# Mutating a minibinder against a Nudix hydrolase domain-containing protein

The target is a Nudix hydrolase domain-containing protein.

Target sequence: MSHEVRVGVAAVILREGRVLLGERIGSHGAHTWATPGGHLEWGESIEECAKRETLEETGLVVSGFEKLSFTNDIFEKENKHYITLFVVASDASGEPQVTEPDKCKQWKWFKLDELPEPLFLPLTNLLSDPVIFGKLA

Starting binder sequence: SDEELVREALRTGEFSEEALRALGSDPNIWEVFIRLAQREDLPPAEKVRLMALFLRRIREYRARAAQ

Backbone model:
């Protein structure tokens, strides 16, 4: 397999001081907690991708995503490399649903002082930036 | 000083009793922590754990002080 760098988009969704995380299964980072997200597709904006992936994975309709940061994420065990683009929104309403049960076990809201373990590698890399952590806390 | 307390916590991965007391009394200690943590070369997962722990301790101490 040739080595390629892929582009992912991750949606940081905040509500009442909590971030929406799902328990991953069936793929790289299985049994870790991550935001909604997926691959950036040809011709869509980063915010459009975040909105689409959030709707597809949780059923939530979210708007007002703003650019937050990016991470360089090397999954050595799975031999994958992503640049992950993070966007953030605060205006989600409703309750998330598990729409893809072969890829996600559950969605839960977490405070940053009570984060689950382990976190998906890109989310760990994002939150390890103290400026970003401080913005979201 | 708050900077010394934060620097020590970042170096050791633990909070002293003095640092815990400062967490509840100094409204700026979070900003001090953020500024100093940017300078440290810790493994990413350890940084997240420390920041989450720091935030929890601030919240717990302030909750007790409000009683």

All structures and binding outcomes here are computed predictions, not measurements.

## 1. Position 47

The first trial evaluates alanine in place of the binder's Lys47. This binder is predicted to bind far more weakly than the starting design, which remains the running best. Lys47, on helix 4, rests against target Ser128. The variant cannot be placed reliably on the target, so a need for lysine's reach is only an inference.

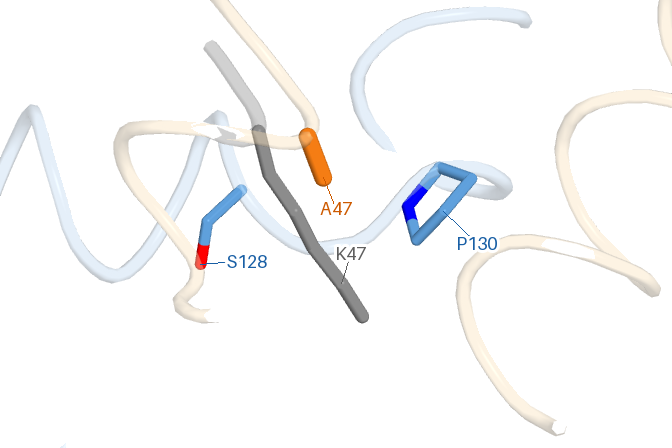
Alanine (orange) in place of Lys47 (gray), with target Ser128 and Pro130 (blue) and the variant overlaid on the earlier pose. These views use one predicted model apiece and draw its polar contacts as dashes; the text counts only contacts that most of the models share.

## 2. Position 34

Following a mutation that puts alanine in place of Ile34, the complex shows greatly improved predicted binding. On helix 3, isoleucine touches target Pro130 and Val131, while alanine keeps only Pro130. Binder Phe33 now meets that proline as Ala37 and Gln38 leave it, and Val48 loses target Thr124. The smaller side chain may let the helix settle more favorably around the rigid proline ring. This design becomes the running best.

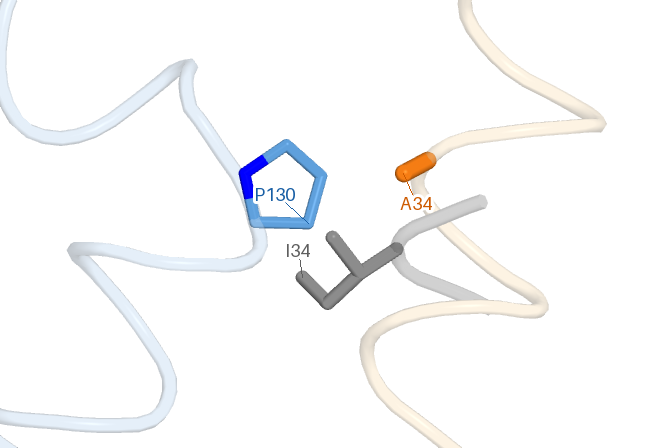
Alanine in place of Ile34 beside target Pro130, with the old binder overlaid on the new pose.

## 3. Position 44

As a result of isoleucine in place of Pro44, predicted affinity decreases, and proline stays. This helix 4 proline only grazes target Thr124, Asn125 and Ser128, whereas isoleucine lies firmly against them. These polar residues probably offer a hydrocarbon side chain little reward, though the contacts do not explain an actual loss.

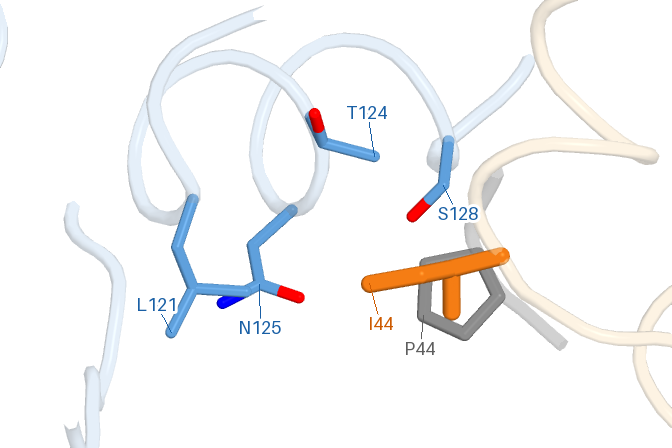
Isoleucine in place of Pro44, with target Leu121, Thr124, Asn125 and Ser128.

## 4. Positions 38 and 51

With tyrosine in place of Gln38 and alanine in place of Met51, modelled binding trails the running best by a wide margin. Neither residue at 38 holds a steady target contact. Met51 spans target Ser128, Pro130 and Phe133, but alanine reaches only Phe133, although binder Val48 regains target Thr124. Lost methionine packing is a plausible cause, but the mutations are not separated. Both are dropped.

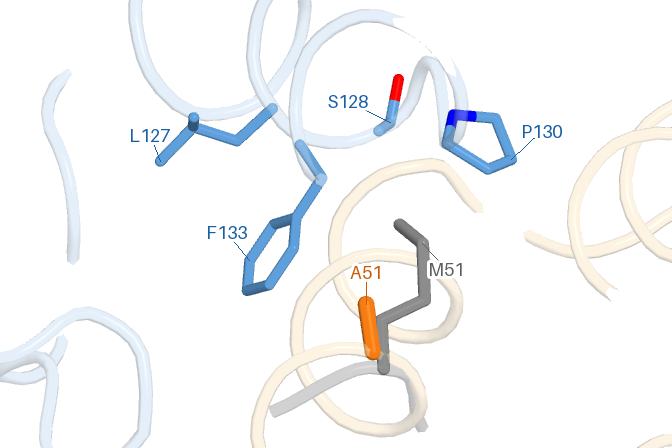
Alanine in place of Met51, with target Leu127, Ser128, Pro130 and Phe133.

## 5. Position 52

This trial evaluates glycine in place of Ala52. The binder is predicted to bind about as strongly as the running best. Either residue just brushes target Leu112, Asp113 and Phe133, suggesting that the methyl group adds little to the interface. Alanine is retained.

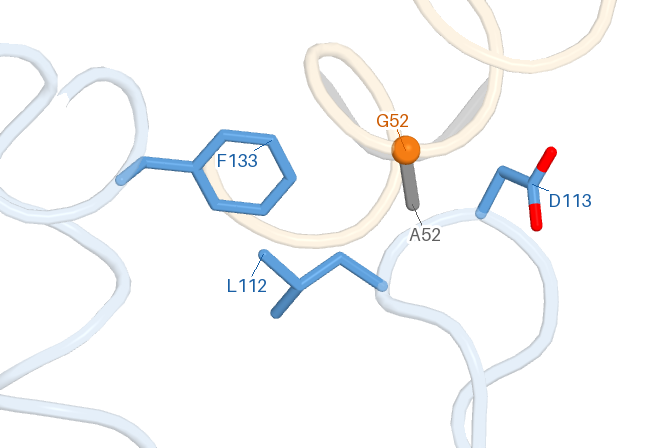
Glycine in place of Ala52, with target Leu112, Asp113 and Phe133.

## 6. Positions 33 and 47

With isoleucine in place of Phe33 and arginine in place of Lys47, the complex shows severely impaired predicted binding. Residue 33 trades target Pro130 for Phe133, and arginine fails to keep lysine's contact with target Ser128. Binder Ala37, Val48 and Arg49 pick up target Pro130, Thr124 and Glu117, respectively, but Met51 loses target Pro130 and Leu55 loses target Leu112 and Ala137. The gains apparently cannot offset the disturbed hydrophobic packing. Neither mutation is kept, and neither can be blamed alone.

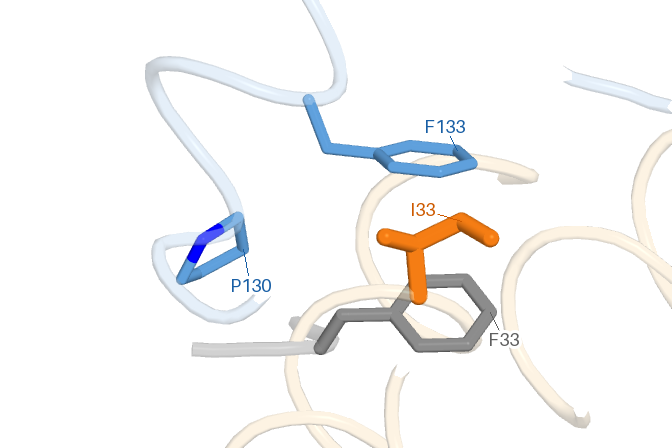
Isoleucine in place of Phe33, with target Pro130 and Phe133.

## 7. Position 51

As a result of proline in place of Met51, computed affinity falls sharply. Contact with target Phe133 survives, but Ser128 and Pro130 are lost. Proline lacks both methionine's reach and the backbone NH needed for helical hydrogen bonding, so it may leave a gap and also strain helix 4. Methionine stays.

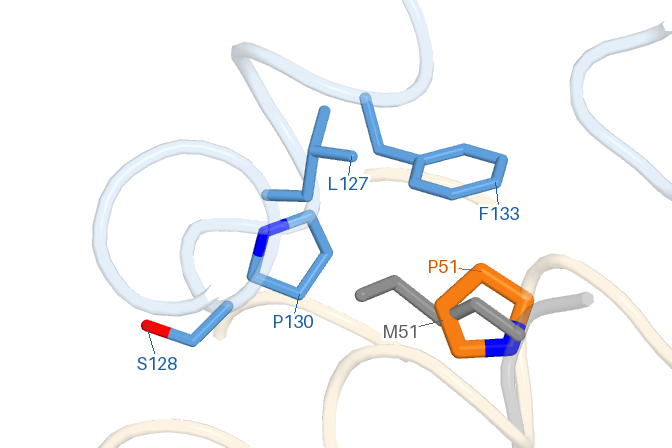
Proline in place of Met51, with target Leu127, Ser128, Pro130 and Phe133.

## 8. Positions 24 and 36

Predicted binding by the variant with alanine in place of both Gly24 and Leu36 surpasses that of the running best. Neither position, on helices 2 and 3 respectively, engages the target consistently before or after. Elsewhere, binder Trp30 gains target Pro130 and Val48 recovers target Thr124. Alanine favors helices, so the effect may be indirect, through the binder's own fold, with each mutation's share unknown. Both carry forward in the new running best.

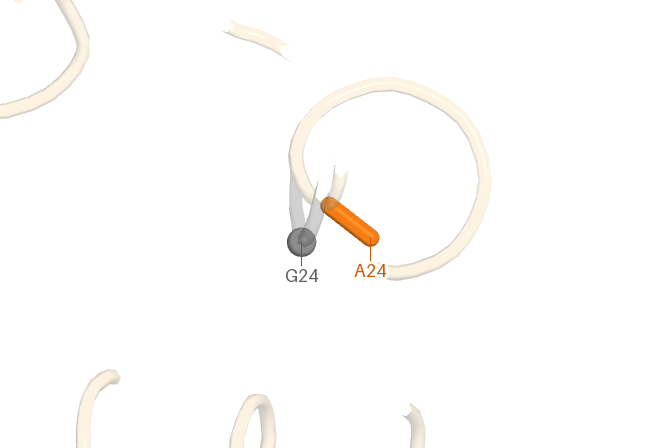
Alanine in place of Gly24, with no target residue near enough to draw.

## 9. Positions 30 and 59

This trial evaluates phenylalanine in place of Trp30 and asparagine in place of Arg59. The binder is expected to bind far more weakly than the running best. The smaller ring keeps target Phe133 and Gly134 but loses Pro130. On helix 4, arginine's packing and salt bridge with target Asp113 give way to a hydrogen bond from neutral asparagine. Lost aromatic surface, lost charge pairing or both could be responsible. The pair is discarded.

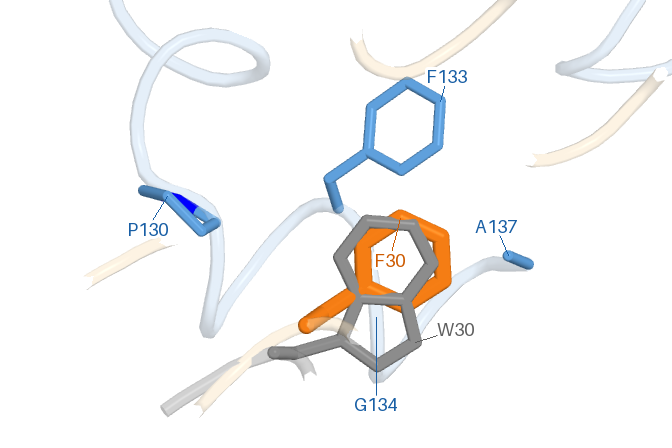
Phenylalanine in place of Trp30, with target Pro130, Phe133, Gly134 and Ala137.

## 10. Positions 51 and 59

Following the introduction of leucine in place of Met51 and tyrosine in place of Arg59, modelled binding is greatly impaired, and neither is kept. The prediction finds no dependable arrangement of the complex, leaving the new contacts unknown. Branched leucine may fit target Ser128, Pro130 and Phe133 less well than flexible methionine, and tyrosine cannot form arginine's salt bridge to target Asp113.

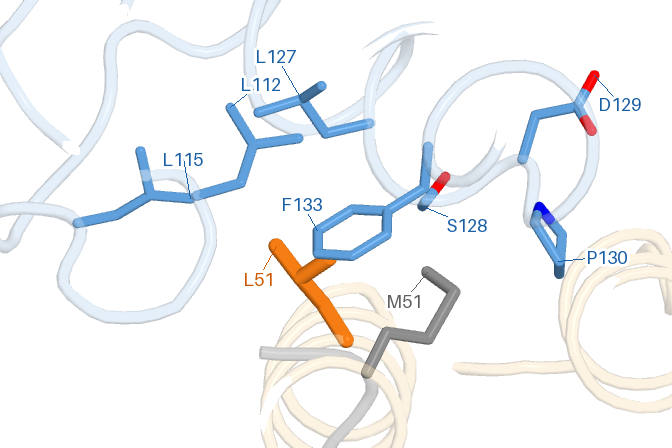
Leucine in place of Met51, overlaid on the earlier pose, with target residues including Ser128, Pro130 and Phe133.

## 11. Position 52

With serine in place of Ala52, predicted affinity roughly holds. Alanine's glancing contacts are exchanged for a hydrogen bond to the backbone of target Leu112. That bond may only repay the cost of taking water away from the hydroxyl. The running best is unchanged.

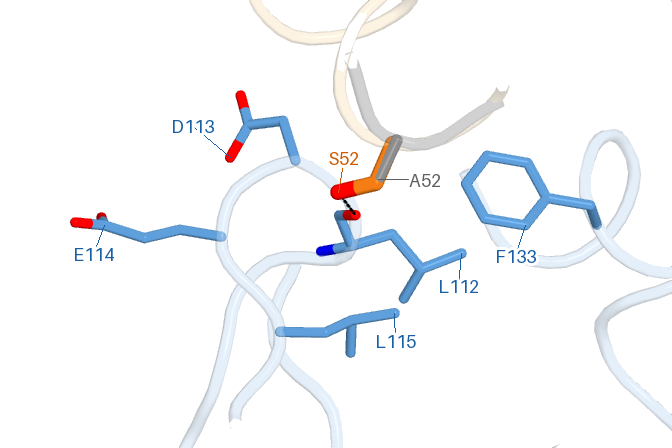
Serine in place of Ala52, with target residues including Leu112, Asp113 and Phe133.

## 12. Position 34

Computed binding by the variant with valine in place of Ala34 trails that of the running best. Both side chains touch target Pro130, but binder Trp30 loses that proline and Lys47 loses target Ser128, while Ala52 gains target Asp113. Like the original isoleucine, valine branches close to the backbone and may keep its neighbors from seating well. Alanine stays.

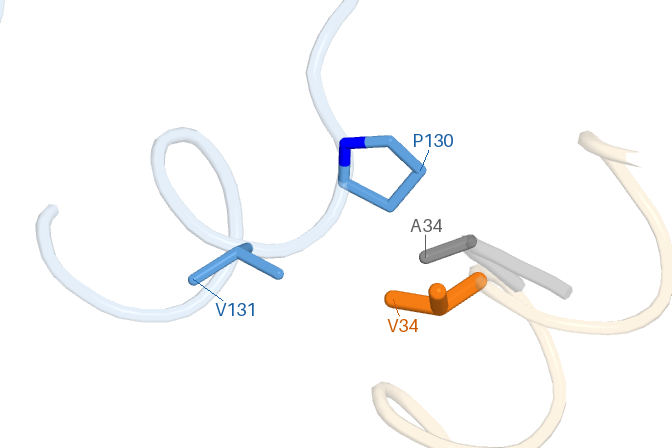
Valine in place of Ala34, with target Pro130 and Val131.

## 13. Positions 52 and 55

This trial evaluates leucine in place of Ala52 and aspartate in place of Leu55. The binder is predicted to bind far more weakly than the running best, and its placement is uncertain. Leu55 ordinarily nestles among target Leu112, Asp113, Phe133 and Ala137. Aspartate would bring a negative charge to a largely hydrophobic patch beside another acid, and leucine at 52 might add crowding. Neither effect is isolated, and both mutations are dropped.

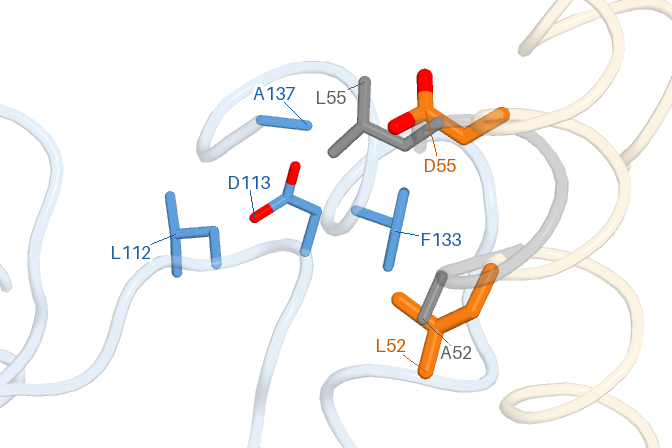
Aspartate in place of Leu55 and leucine in place of Ala52, with target Leu112, Asp113, Phe133 and Ala137.

## 14. Positions 47 and 51

With tyrosine in place of Lys47 and alanine in place of Met51, the complex shows impaired predicted binding. Tyrosine covers target Ser128 and Pro130, the residues that position 51 gives up as it retreats to target Phe133. However, binder Trp30 and Phe33 also lose Pro130. The ring may partly fill methionine's space without restoring the surrounding fit. The running best stands.

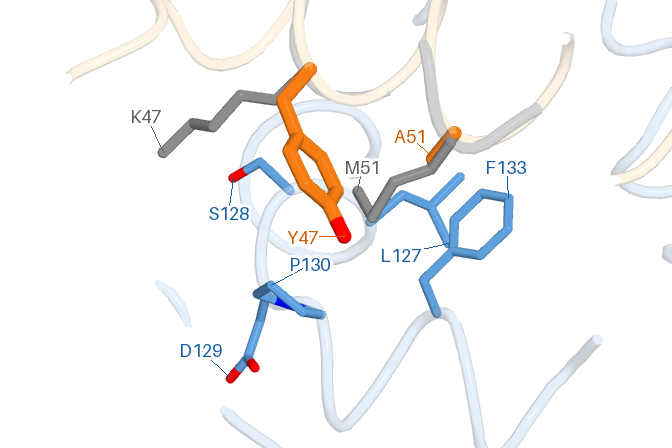
Alanine in place of Met51 and tyrosine in place of Lys47, with target residues including Ser128, Pro130 and Phe133.

## 15. Positions 33 and 52

As a result of methionine in place of Phe33 and asparagine in place of Ala52, modelled affinity drops steeply. Methionine only skims target Pro130, where phenylalanine sits snugly. Asparagine presses closer to target Asp113 than alanine does and hydrogen-bonds to its backbone. Aromatic rings pair well with proline, so losing one may be costly, but so may burying an amide. Neither mutation carries forward.

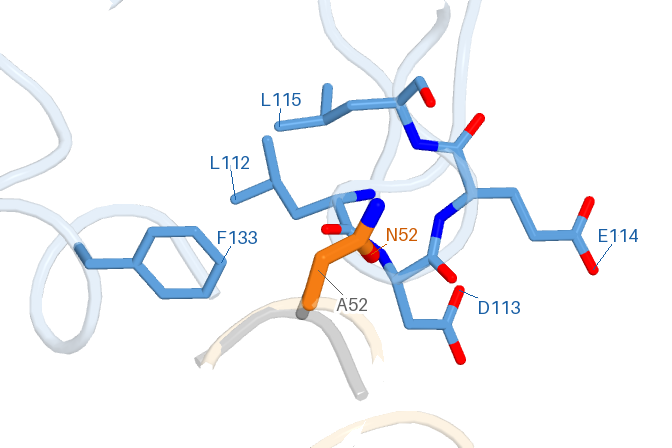
Asparagine in place of Ala52, with target residues including Leu112, Asp113 and Phe133.

## 16. Positions 44 and 56

With serine in place of Pro44 and lysine in place of Arg56, predicted binding resembles that of the running best, which is retained. Serine, like proline, makes only faint contact with target Thr124, Asn125 and Ser128. On helix 4, lysine stays against target Asp113 but lacks arginine's hydrogen bond to its backbone. A positive charge near this acid may be enough.

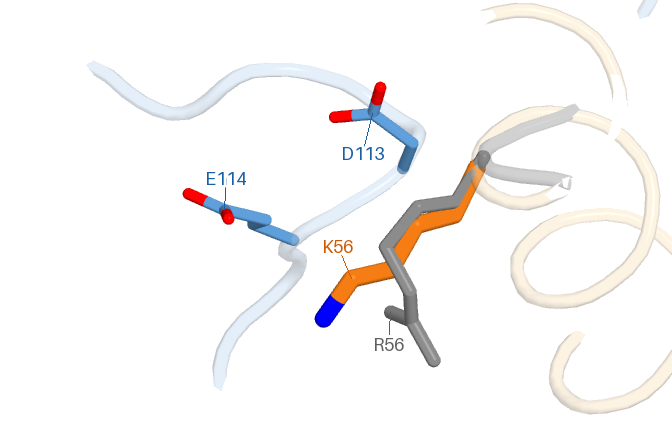
Lysine in place of Arg56, with target Asp113 and Glu114.

## 17. Positions 34 and 44

This trial evaluates isoleucine in place of Ala34 and tyrosine in place of Pro44. The binder is expected to bind far more weakly than the running best, and no trustworthy bound structure emerges. Restoring bulk beside target Pro130 reverses trial 2 and is a likely contributor. Tyrosine's own effect near target Thr124, Asn125 and Ser128 is unresolved. Both are discarded.

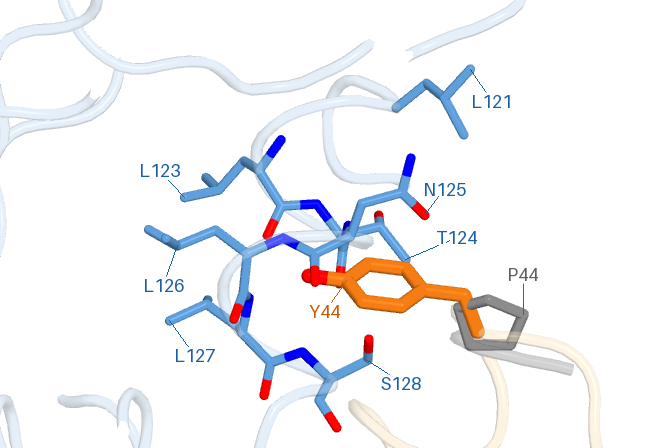
Tyrosine in place of Pro44, overlaid on the earlier pose, with target residues including Thr124, Asn125 and Ser128.

## 18. Position 56

Following the introduction of leucine in place of Arg56, the complex shows impaired computed binding. Leucine still leans on target Asp113, but without the backbone hydrogen bond. Binder Ala52 gains Asp113, and Val48 loses target Thr124. Since the lysine variant in trial 16 tolerates losing the same bond, the missing charge seems the likelier cause. Arginine stays.

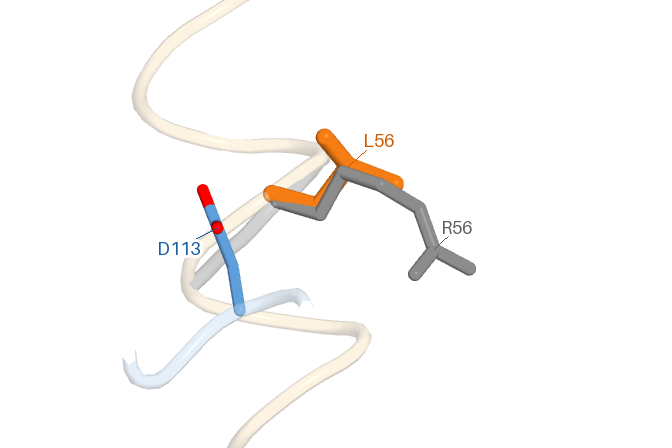
Leucine in place of Arg56, with target Asp113.

## 19. Position 44

With isoleucine in place of Pro44, now in the design carrying Ala24 and Ala36, predicted affinity roughly holds. Isoleucine again tightens contact with target Thr124, Asn125 and Ser128, while binder Lys47 loses Ser128. The contrast with trial 3 suggests that the surrounding design matters, though extra contact here helps in neither case. Proline is retained.

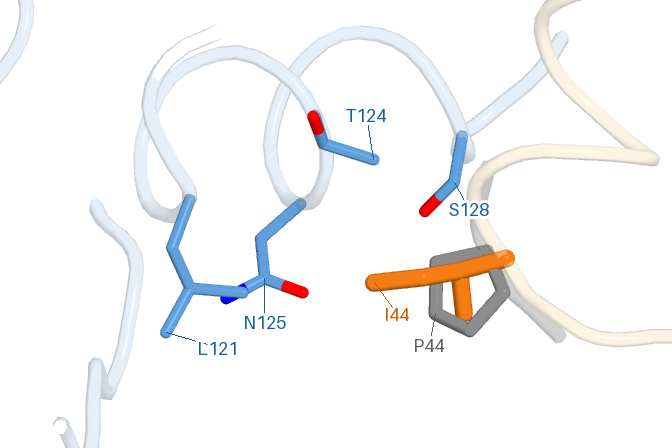
Isoleucine in place of Pro44, with target Leu121, Thr124, Asn125 and Ser128.

## The final design

The overall best is the design from trial 8, with alanine in place of Gly24, Ile34 and Leu36. It is predicted to bind far more strongly than the starting design, and its interface is modelled with confidence.

Final binder sequence: SDEELVREALRTGEFSEEALRALASDPNIWEVFARAAQREDLPPAEKVRLMALFLRRIREYRARAAQ

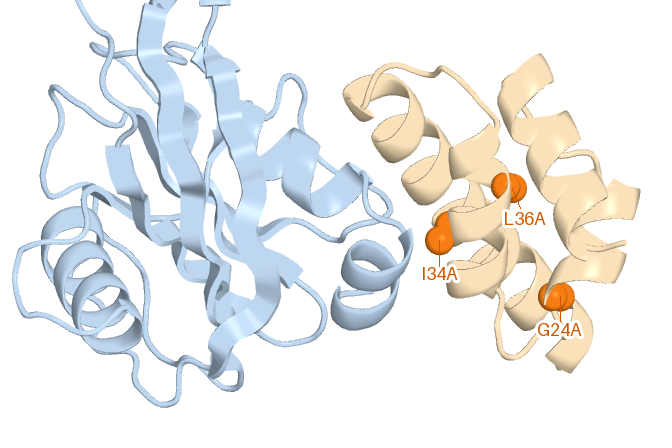
The final complex, with the target pale blue, the binder pale orange and side chains that differ from the start as orange spheres.

## What this target wants from a binder

The predictions favor a close hydrophobic fit around target Pro130 and Phe133. On binder helix 3, that means a small alanine at 34 alongside aromatic Trp30 and Phe33. On helix 4, it means long, flexible Met51 and nonpolar Leu55, with Lys47 and Val48 extending the interface over target Ser128. Single mutations support the choices at 34, 47 and 51. The evidence for 30, 33 and 55 comes from paired mutations, and Val48 is never varied.

Near target Asp113, the predictions favor positive charge: arginine or possibly lysine at binder position 56, and a salt-bridging arginine at 59, though 59 is changed only in pairs. Away from the interface, they favor the binder's Ala24 and Ala36 together.

The models argue against branched bulk at binder position 34, a shortened side chain or proline at 51, loss of charge at 56 and, less certainly, an acid at 55. Positions 44 and 52 tolerate small residues, but added packing or hydrogen bonds there bring no predicted gain.